The target is a DUF1127 domain-containing protein from Rhodobacterales.

Target sequence: MAYLATRHAPSLSFAERLGEMKSHLTAAIKARRVYQRTFDELNSLSDRELADLGIARSNLRNIALEAAYGRYA

Starting nanobody, numbered sequentially along the chain: QVQLQESGGGLVQAGGSLRLSCAASGRTSGISYMGWFRKAPGKEREFVAAIFLKIGLPYYADSVKGRFAFSRDNAKNTVYLQMNSLKPEDTAVYYCVAKGPSRDGSSDGPRNKYWGQGTQVTVSS

Folding the sequences together gives this model.
Amino acid sequence: MAYLATRHAPSLSFAERLGEMKSHLTAAIKARRVYQRTFDELNSLSDRELADLGIARSNLRNIALEAAYGRYA
Amino acid sequence: QVQLQESGGGLVQAGGSLRLSCAASGRTSGISYMGWFRKAPGKEREFVAAIFLKIGLPYYADSVKGRFAFSRDNAKNTVYLQMNSLKPEDTAVYYCVAKGPSRDGSSDGPRNKYWGQGTQVTVSS
């Protein structure tokens, strides 16, 4: 009954689950921010500048999705 | 206000590789994107690739996607374009470009876009 009675570490199993949940939430928040920043940055360009870069304004959503979530390679 | 110096062009056989460099000097903290355009004889200048510095996003023309890759060295204000699997149709003068922020919402006038001198890339068959 020592104060180190948790040798099989049930608190570590709980801490491991919390860490996994925090990691997934952090990744989801980060991806959403990447999407929004990418879309906003590109959408702020004029139609002329987008044309110079060969970017259709209708394709900005797809570009931002790829940036945020990758190609899932 | 921003000055660009390209290097790394040259002659290479089809299937080969080259690495272009573009070093920026001056007020580089205001640049929204840096990129590359190319001009081949008898053709209009066309977009090749850019990197949007604020968001860190590289963007490529379809004709070079998968073959060309950006990298950068922020300590030296330099971007690199790795060009692999080069084809004769990649032959052109490659120009580095930098776009400053829109200070007053104006269009792409000369004060907002800066160009390098160009570097020749020649891909022989």
């Amino acid at each position: 009954m020592a104060y180190l009675a948790t040798r099989h570490a049930p608190s570590l199993s709980f801490a491991e689950r919390l860490g996994e949940m925090k990691s997934h939430l952090t990744a989801a928040i980060k991806a959403r921010r990447v999407y929004q920043r990418t879309f906003d940055e590109l959408n702020s360009l004029s139609d002329r500048e987008l044309a110079d870069l060969g970017i259709a304004r209708s394709n900005l959503r797809n570009i931002a999705l790829e940036a945020a979530y990758g190609r899932y390679a | 206000q921003v000055q660009l110096q390209e290097s790394g062009g040259g002659l290479v056989q089809a299937g080969g590789s080259l690495r272009l460099s573009c070093a920026a000097s001056g007020r580089t903290s205001g640049i929204s994107y840096m990129g590359w355009f190319r001009k081949a004889p008898g053709k209009e200048r066309e977009f090749v690739a850019a990197i949007f510095l604020k968001i860190g996003l590289p963007y490529y023309a379809d004709s070079v996607k998968g073959r060309f890759a950006f990298s950068r060295d922020n300590a030296k204000n330099t971007v690199y374009l790795q060009m692999n699997s080069l084809k004769p149709e990649d032959t052109a003068v490659y120009y580095c470009v930098a776009k400053g922020p829109s200070r007053d919402g104006s269009s792409d006038g000369p004060r907002n876009k800066y160009w390098g001198q160009g570097t020749q890339v020649t891909v022989s068959s």

All structures and outcomes described here are computational predictions, not measurements.

The first design combines I55Y in the nanobody's CDR2 with K99R in CDR3. In the parent, Ile55 rests against target Arg37, Thr38 and Glu41, and Lys99 forms a salt bridge with target Glu49. Predicted affinity falls far below the parent's, and no reliable binding mode emerges. Arginine keeps the charge, so the bulky tyrosine is the likelier cause, although neither substitution is isolated.

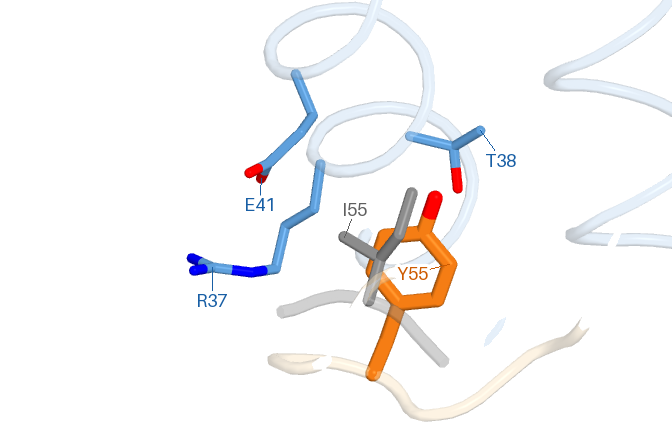
I55Y beside target Arg37, Thr38 and Glu41, with the old side chain gray, the new one orange and target residues blue. Throughout, dashed lines are the polar contacts of just the one model drawn; only those that persist from model to model count as bonds in the text.

The next design carries Y33Q, K54P, I55V and Y59L. Tyr33 in CDR1 hydrogen-bonds to target Glu49 and lies against it and Leu53. In CDR2, the Lys54 backbone hydrogen-bonds to target Arg37 beside the Ile55 contact, and Tyr59 covers target Ile55 and Ile63. The computed effect on binding is strongly unfavorable, leaving the complex unresolved. Removing two rings, shortening a side chain and constraining the backbone could each contribute.

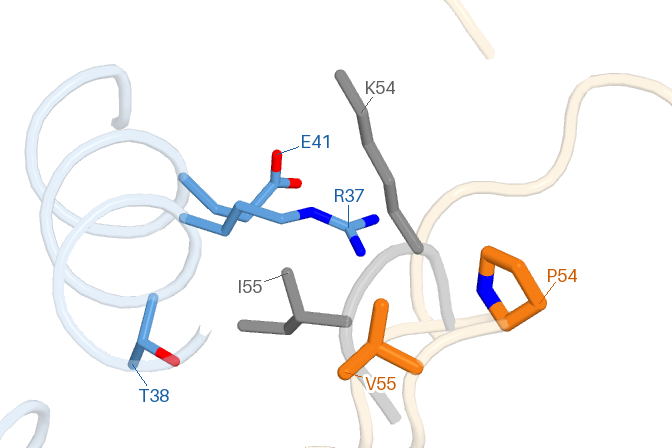
I55V and K54P, overlaid on the parent's pose, near target Arg37, Thr38 and Glu41.

F52N replaces a CDR2 ring that contacts target Leu42, Leu45 and Leu53. When it is introduced, predicted binding weakens sharply and the nanobody has no dependable placement. A small polar amide is probably a poor partner for three leucines.

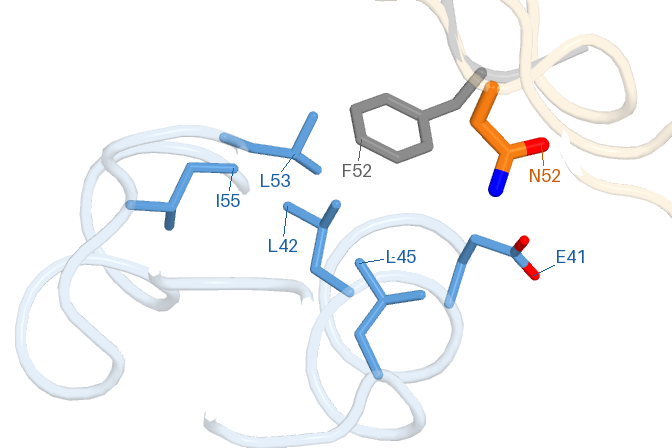
F52N, overlaid on the parent's pose, among target Glu41, Leu42, Leu45, Leu53 and Ile55.

K54L changes the residue whose backbone bonds to target Arg37. With this substitution, the parent is predicted to remain much the better binder, and the variant finds no convincing orientation. Leucine can make the same backbone bond, so that contact does not explain the result. Losing a positive charge near target Glu41 might.

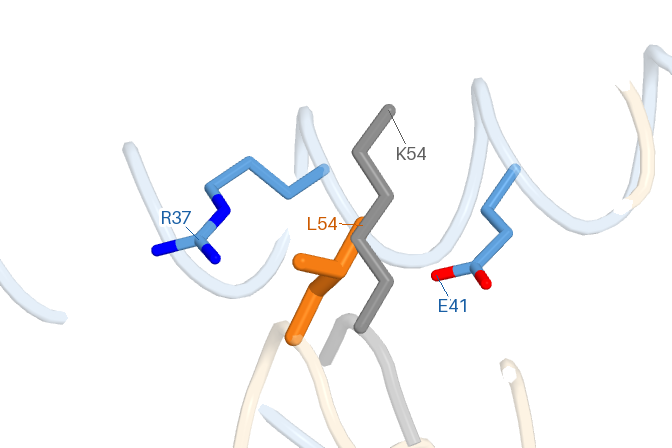
K54L near target Arg37 and Glu41.

Y33F removes the hydroxyl available to target Glu49, while I55A trims the side chain lying on target Arg37, Thr38 and Glu41. Modelled affinity is greatly diminished, with no trustworthy complex. The lost hydrogen bond, the lost nonpolar surface or both may be responsible.

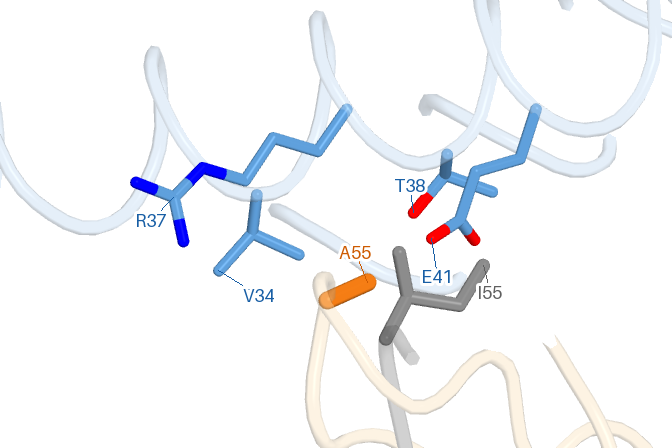
I55A near target Val34, Arg37, Thr38 and Glu41.

K54H places an imidazole at the position that bonds to target Arg37. Its predicted effect is highly unfavorable, and the binding mode is uncertain. Histidine is shorter than lysine and mostly neutral, so this result and K54L together suggest a need for a long, positive side chain.

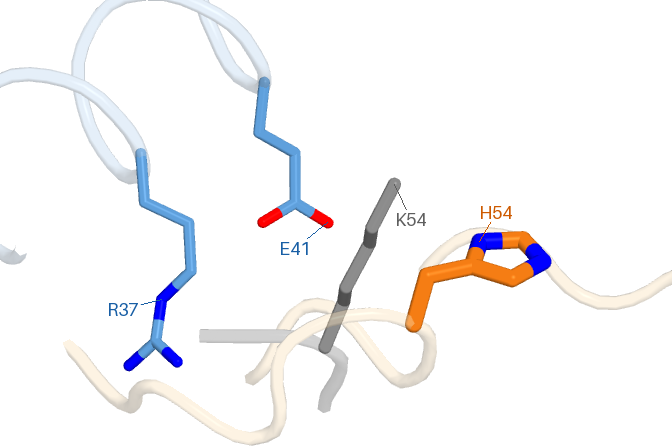
K54H near target Arg37 and Glu41.

L57Y alters a CDR2 contact with target Ala67. It comes with D108T in CDR3, where Asp108 pairs with target Arg48 but also sits near the like-charged Glu49. When both enter the parent, modelled binding is weakened and no clear pose remains. Threonine gives up the salt bridge along with the repulsion, but its effect cannot be separated from the tyrosine's.

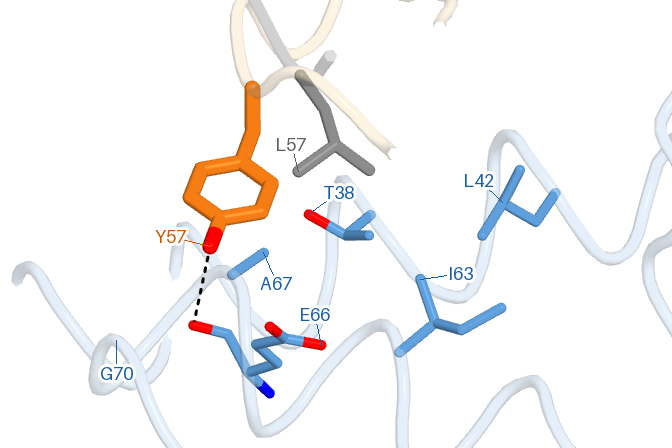
L57Y near target Thr38, Leu42, Ile63, Glu66, Ala67 and Gly70.

F52Y, L57I, Y59W and D108E conservatively alter the respective contacts with the target's three leucines, its Ala67, its Ile55 and Ile63, and its Arg48. The parent is expected to bind far better, and the variant cannot be placed with confidence. Three of the side chains grow, which may crowd the interface.

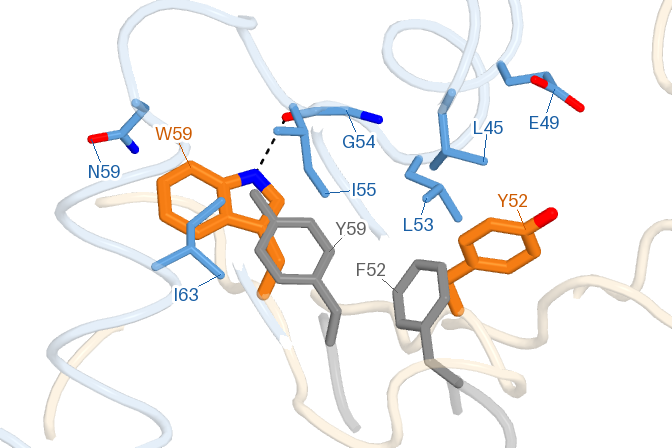
Y59W and F52Y near target Leu45, Glu49, Leu53, Gly54, Ile55, Asn59 and Ile63.

S32Q lengthens a CDR1 residue that only grazes target Glu41, and K99R again changes the partner of target Glu49. Predicted affinity improves, and this design becomes the parent. Gln32 lies against target Glu41 and hydrogen-bonds to it and Ser44. Arg99 keeps the salt bridge and adds packing on target Leu45 and Glu49, while Phe52 trades target Leu53 for Glu41. Greater reach plausibly helps at both positions, and the tolerance of arginine points to I55Y as the earlier liability.

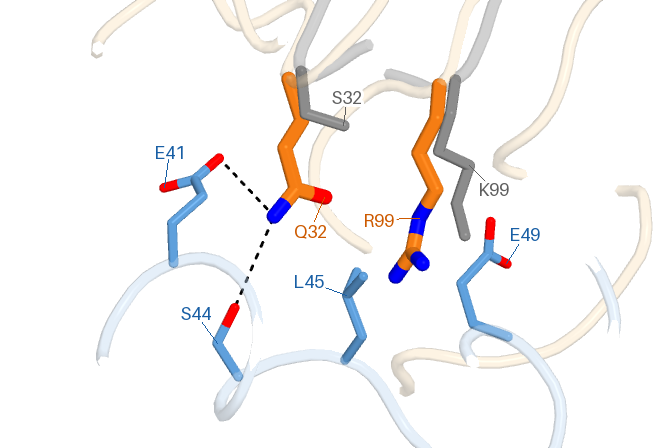
S32Q and K99R with target Glu41, Ser44, Leu45 and Glu49.

F52Y, now alone, adds a hydroxyl to the ring contacting target Glu41, Leu42 and Leu45. The effect on predicted binding is severely unfavorable, with no well-defined complex. The leucine patch probably offers the hydroxyl neither room nor a partner.

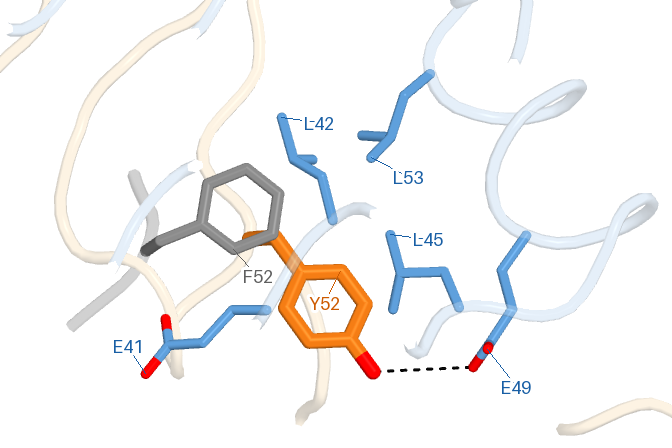
F52Y among target Glu41, Leu42, Leu45, Glu49 and Leu53.

Q32A removes the amide bonded to target Glu41 and Ser44. When it is introduced, computed binding weakens. Alanine merely brushes Glu41, Phe52 shifts back from Glu41 to Leu53, and Asp108 loses its salt bridge to target Arg48. This supports a contribution from the glutamine itself.

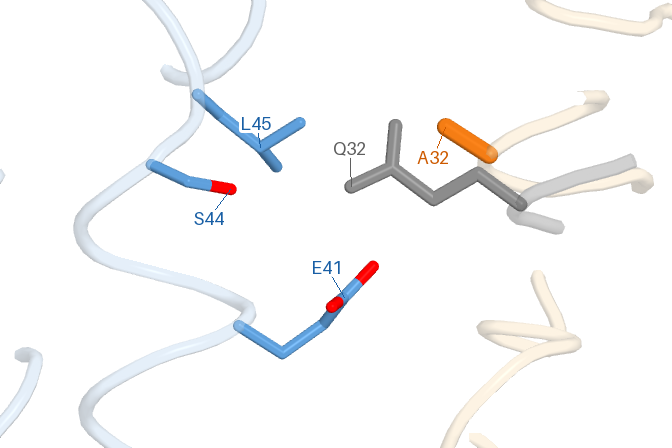
Q32A near target Glu41, Ser44 and Leu45.

F52Y is next paired with I55L, changing both the ring on the target leucines and the branching of the side chain on target Arg37, Thr38 and Glu41. The parent is predicted to be the better binder by a wide margin, and the variant's placement is unreliable. F52Y alone does similar damage, so little is learned about Leu55.

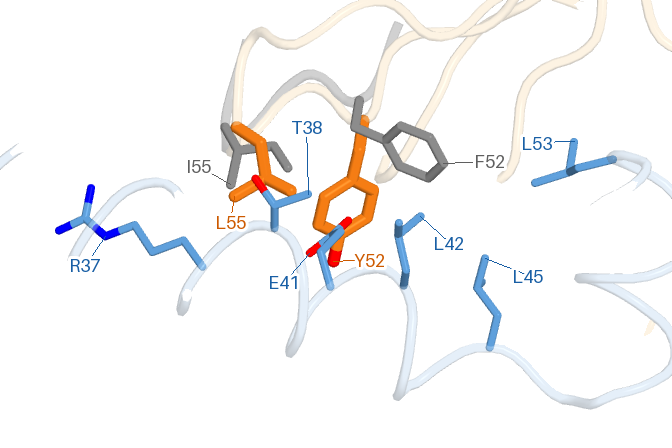
I55L and F52Y, overlaid on the parent's pose, near target Arg37, Thr38, Glu41, Leu42, Leu45 and Leu53.

F52I exchanges the same ring for a branched aliphatic group, and L57G deletes the side chain facing target Ala67. Expected affinity drops steeply, without a credible binding mode. Both substitutions reduce nonpolar surface, and glycine may also loosen CDR2.

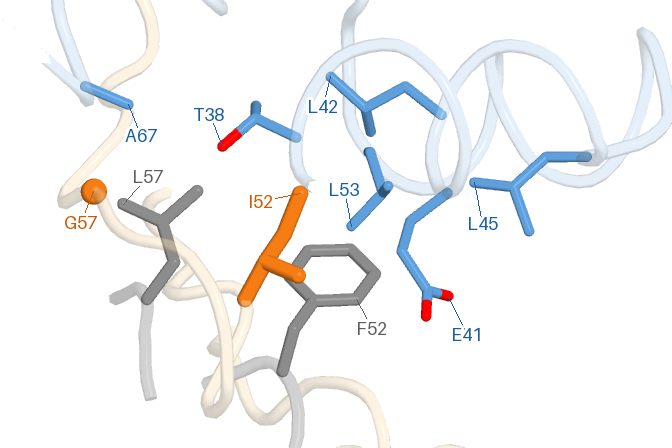
F52I and L57G near target Thr38, Glu41, Leu42, Leu45, Leu53 and Ala67.

P101Y changes a CDR3 proline that makes no consistent target contact. Its computed effect on binding is favorable, and it is carried into the parent. Tyr101 lies against target Glu41 and hydrogen-bonds to it. Gln32 gains a bond to that residue's backbone, while Phe52 loses contact with it. Tyrosine likely suits glutamate because its ring can cover the methylenes while its hydroxyl meets the carboxylate.

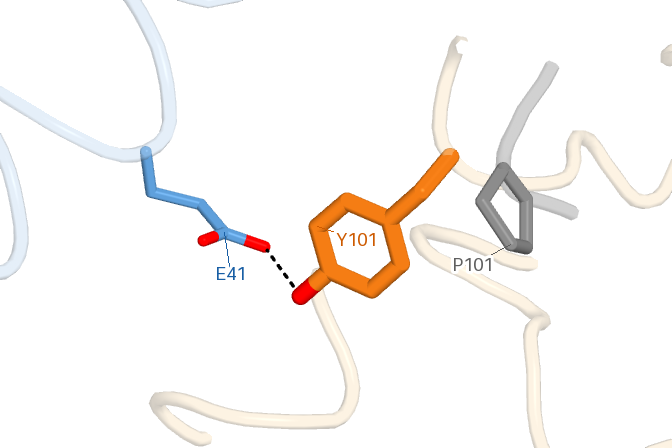
P101Y beside target Glu41.

Q32L puts a nonpolar side chain in place of the glutamine bonded to target Ser44 and the Glu41 backbone. When it enters the parent, predicted binding is much weaker. Leu32 contacts target Leu45 instead, and Asp108 no longer rests on target Arg48. The nonpolar contact apparently cannot replace the hydrogen bonds.

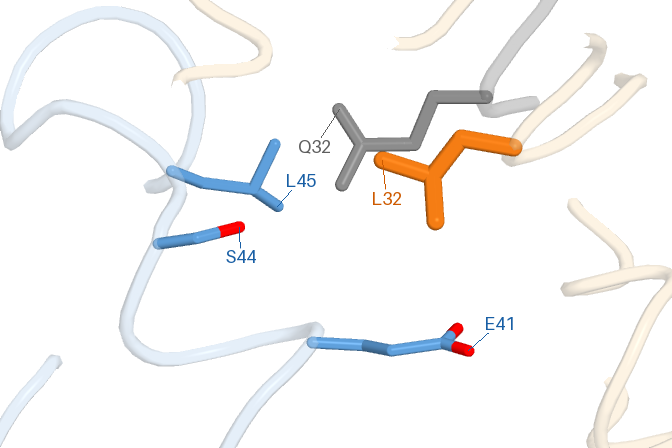
Q32L near target Glu41, Ser44 and Leu45.

Q32N keeps the amide that engages target Glu41 and Ser44 but shortens it by one methylene. The parent is expected to outperform this variant by far, and no firm pose is found. Together with alanine and leucine, this suggests that the position needs both polarity and reach.

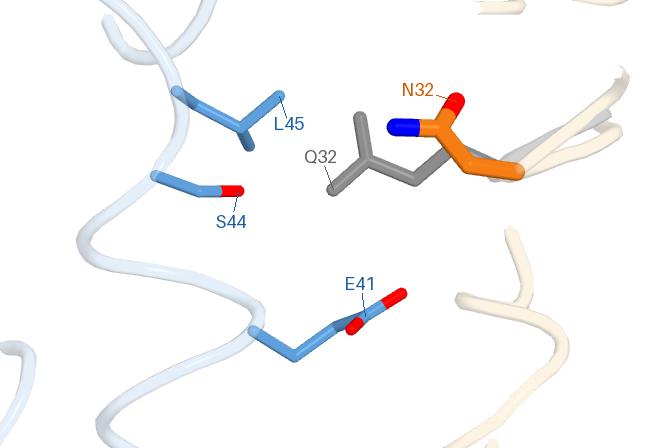
Q32N, overlaid on the parent's pose, near target Glu41, Ser44 and Leu45.

Another design combines M34I in CDR1, G56D and L57F in CDR2, and G109S in CDR3. Of the old residues, only Leu57 meets the target, now lightly, at Thr38, Leu42, Ile63 and Ala67. Modelled affinity rises, and all four substitutions join the parent. Phe57 packs against target Thr38, Ile63 and Ala67, while the other three make no steady contact. Phe52 regains target Glu41, and Ser107 hydrogen-bonds to the side chain and backbone of target Ser46. The ring may fill the site better, but indirect effects on the loops could matter as much.

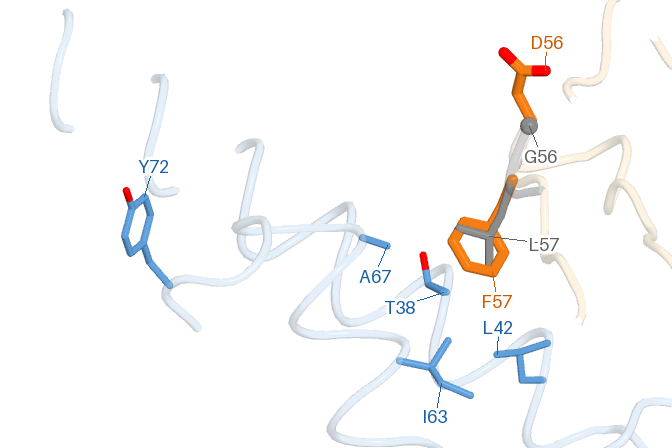
L57F and G56D with target Thr38, Leu42, Ile63, Ala67 and Tyr72.

Y33I, F52V, Y101A and D108R are then made together. Tyr33 and Tyr101 bond to target Glu49 and Glu41 respectively, Phe52 spans target Glu41 and the three leucines, and Asp108 rests on target Arg48. The predicted effect is strongly unfavorable, with no reliable complex. Three rings are lost and a positive charge is placed near Arg48, any of which could be costly.

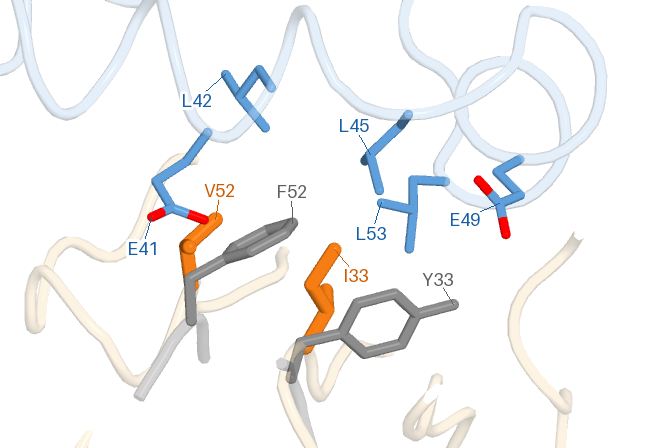
F52V and Y33I near target Glu41, Leu42, Leu45, Glu49 and Leu53.

The best design overall therefore carries S32Q, M34I, G56D, L57F, K99R, P101Y and G109S. It is predicted to bind far better than the starting nanobody, with moderate confidence in the modelled interface.

Final sequence: QVQLQESGGGLVQAGGSLRLSCAASGRTSGIQYIGWFRKAPGKEREFVAAIFLKIDFPYYADSVKGRFAFSRDNAKNTVYLQMNSLKPEDTAVYYCVARGYSRDGSSDSPRNKYWGQGTQVTVSS

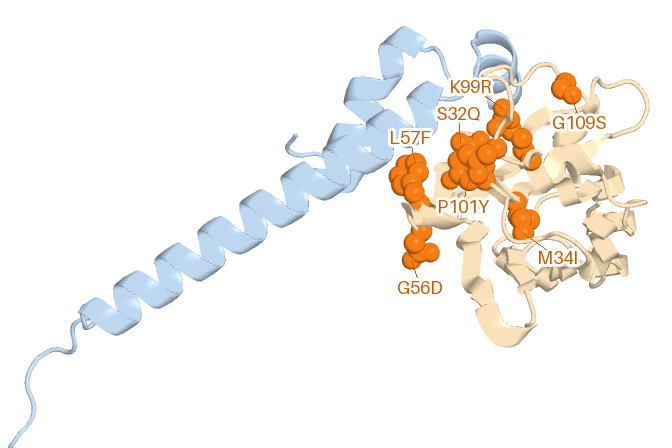
The final complex, with the target pale blue, the nanobody pale orange and side chains that differ from the start as orange spheres.

Against this target, the predictions favor nonpolar packing bordered by long polar side chains. Phe52 covers target Leu42, Leu45 and Leu53, and neither asparagine nor tyrosine replaces it. Ile55 on target Arg37 and Thr38, Phe57 on target Thr38, Ile63 and Ala67, and Tyr59 on target Ile55 and Ile63 extend the packing, although none is tested alone. Framework Phe37 and Phe47 add contacts with target Asp52 and Leu53 respectively.

The target's acidic residues favor hydrogen-bond donors and positive charges. Glu41 engages the nanobody's Gln32 and Tyr101 and, in the final model, forms a salt bridge with Lys54. Glu49 engages Tyr33, Arg99 and Lys113, the last also pairing with target Asp52. The predictions argue most directly against polar groups at nanobody position 52, shorter or nonpolar side chains at 32, and leucine or histidine at 54. They favor keeping the established contacts and building on positions that initially touch the target little or not at all.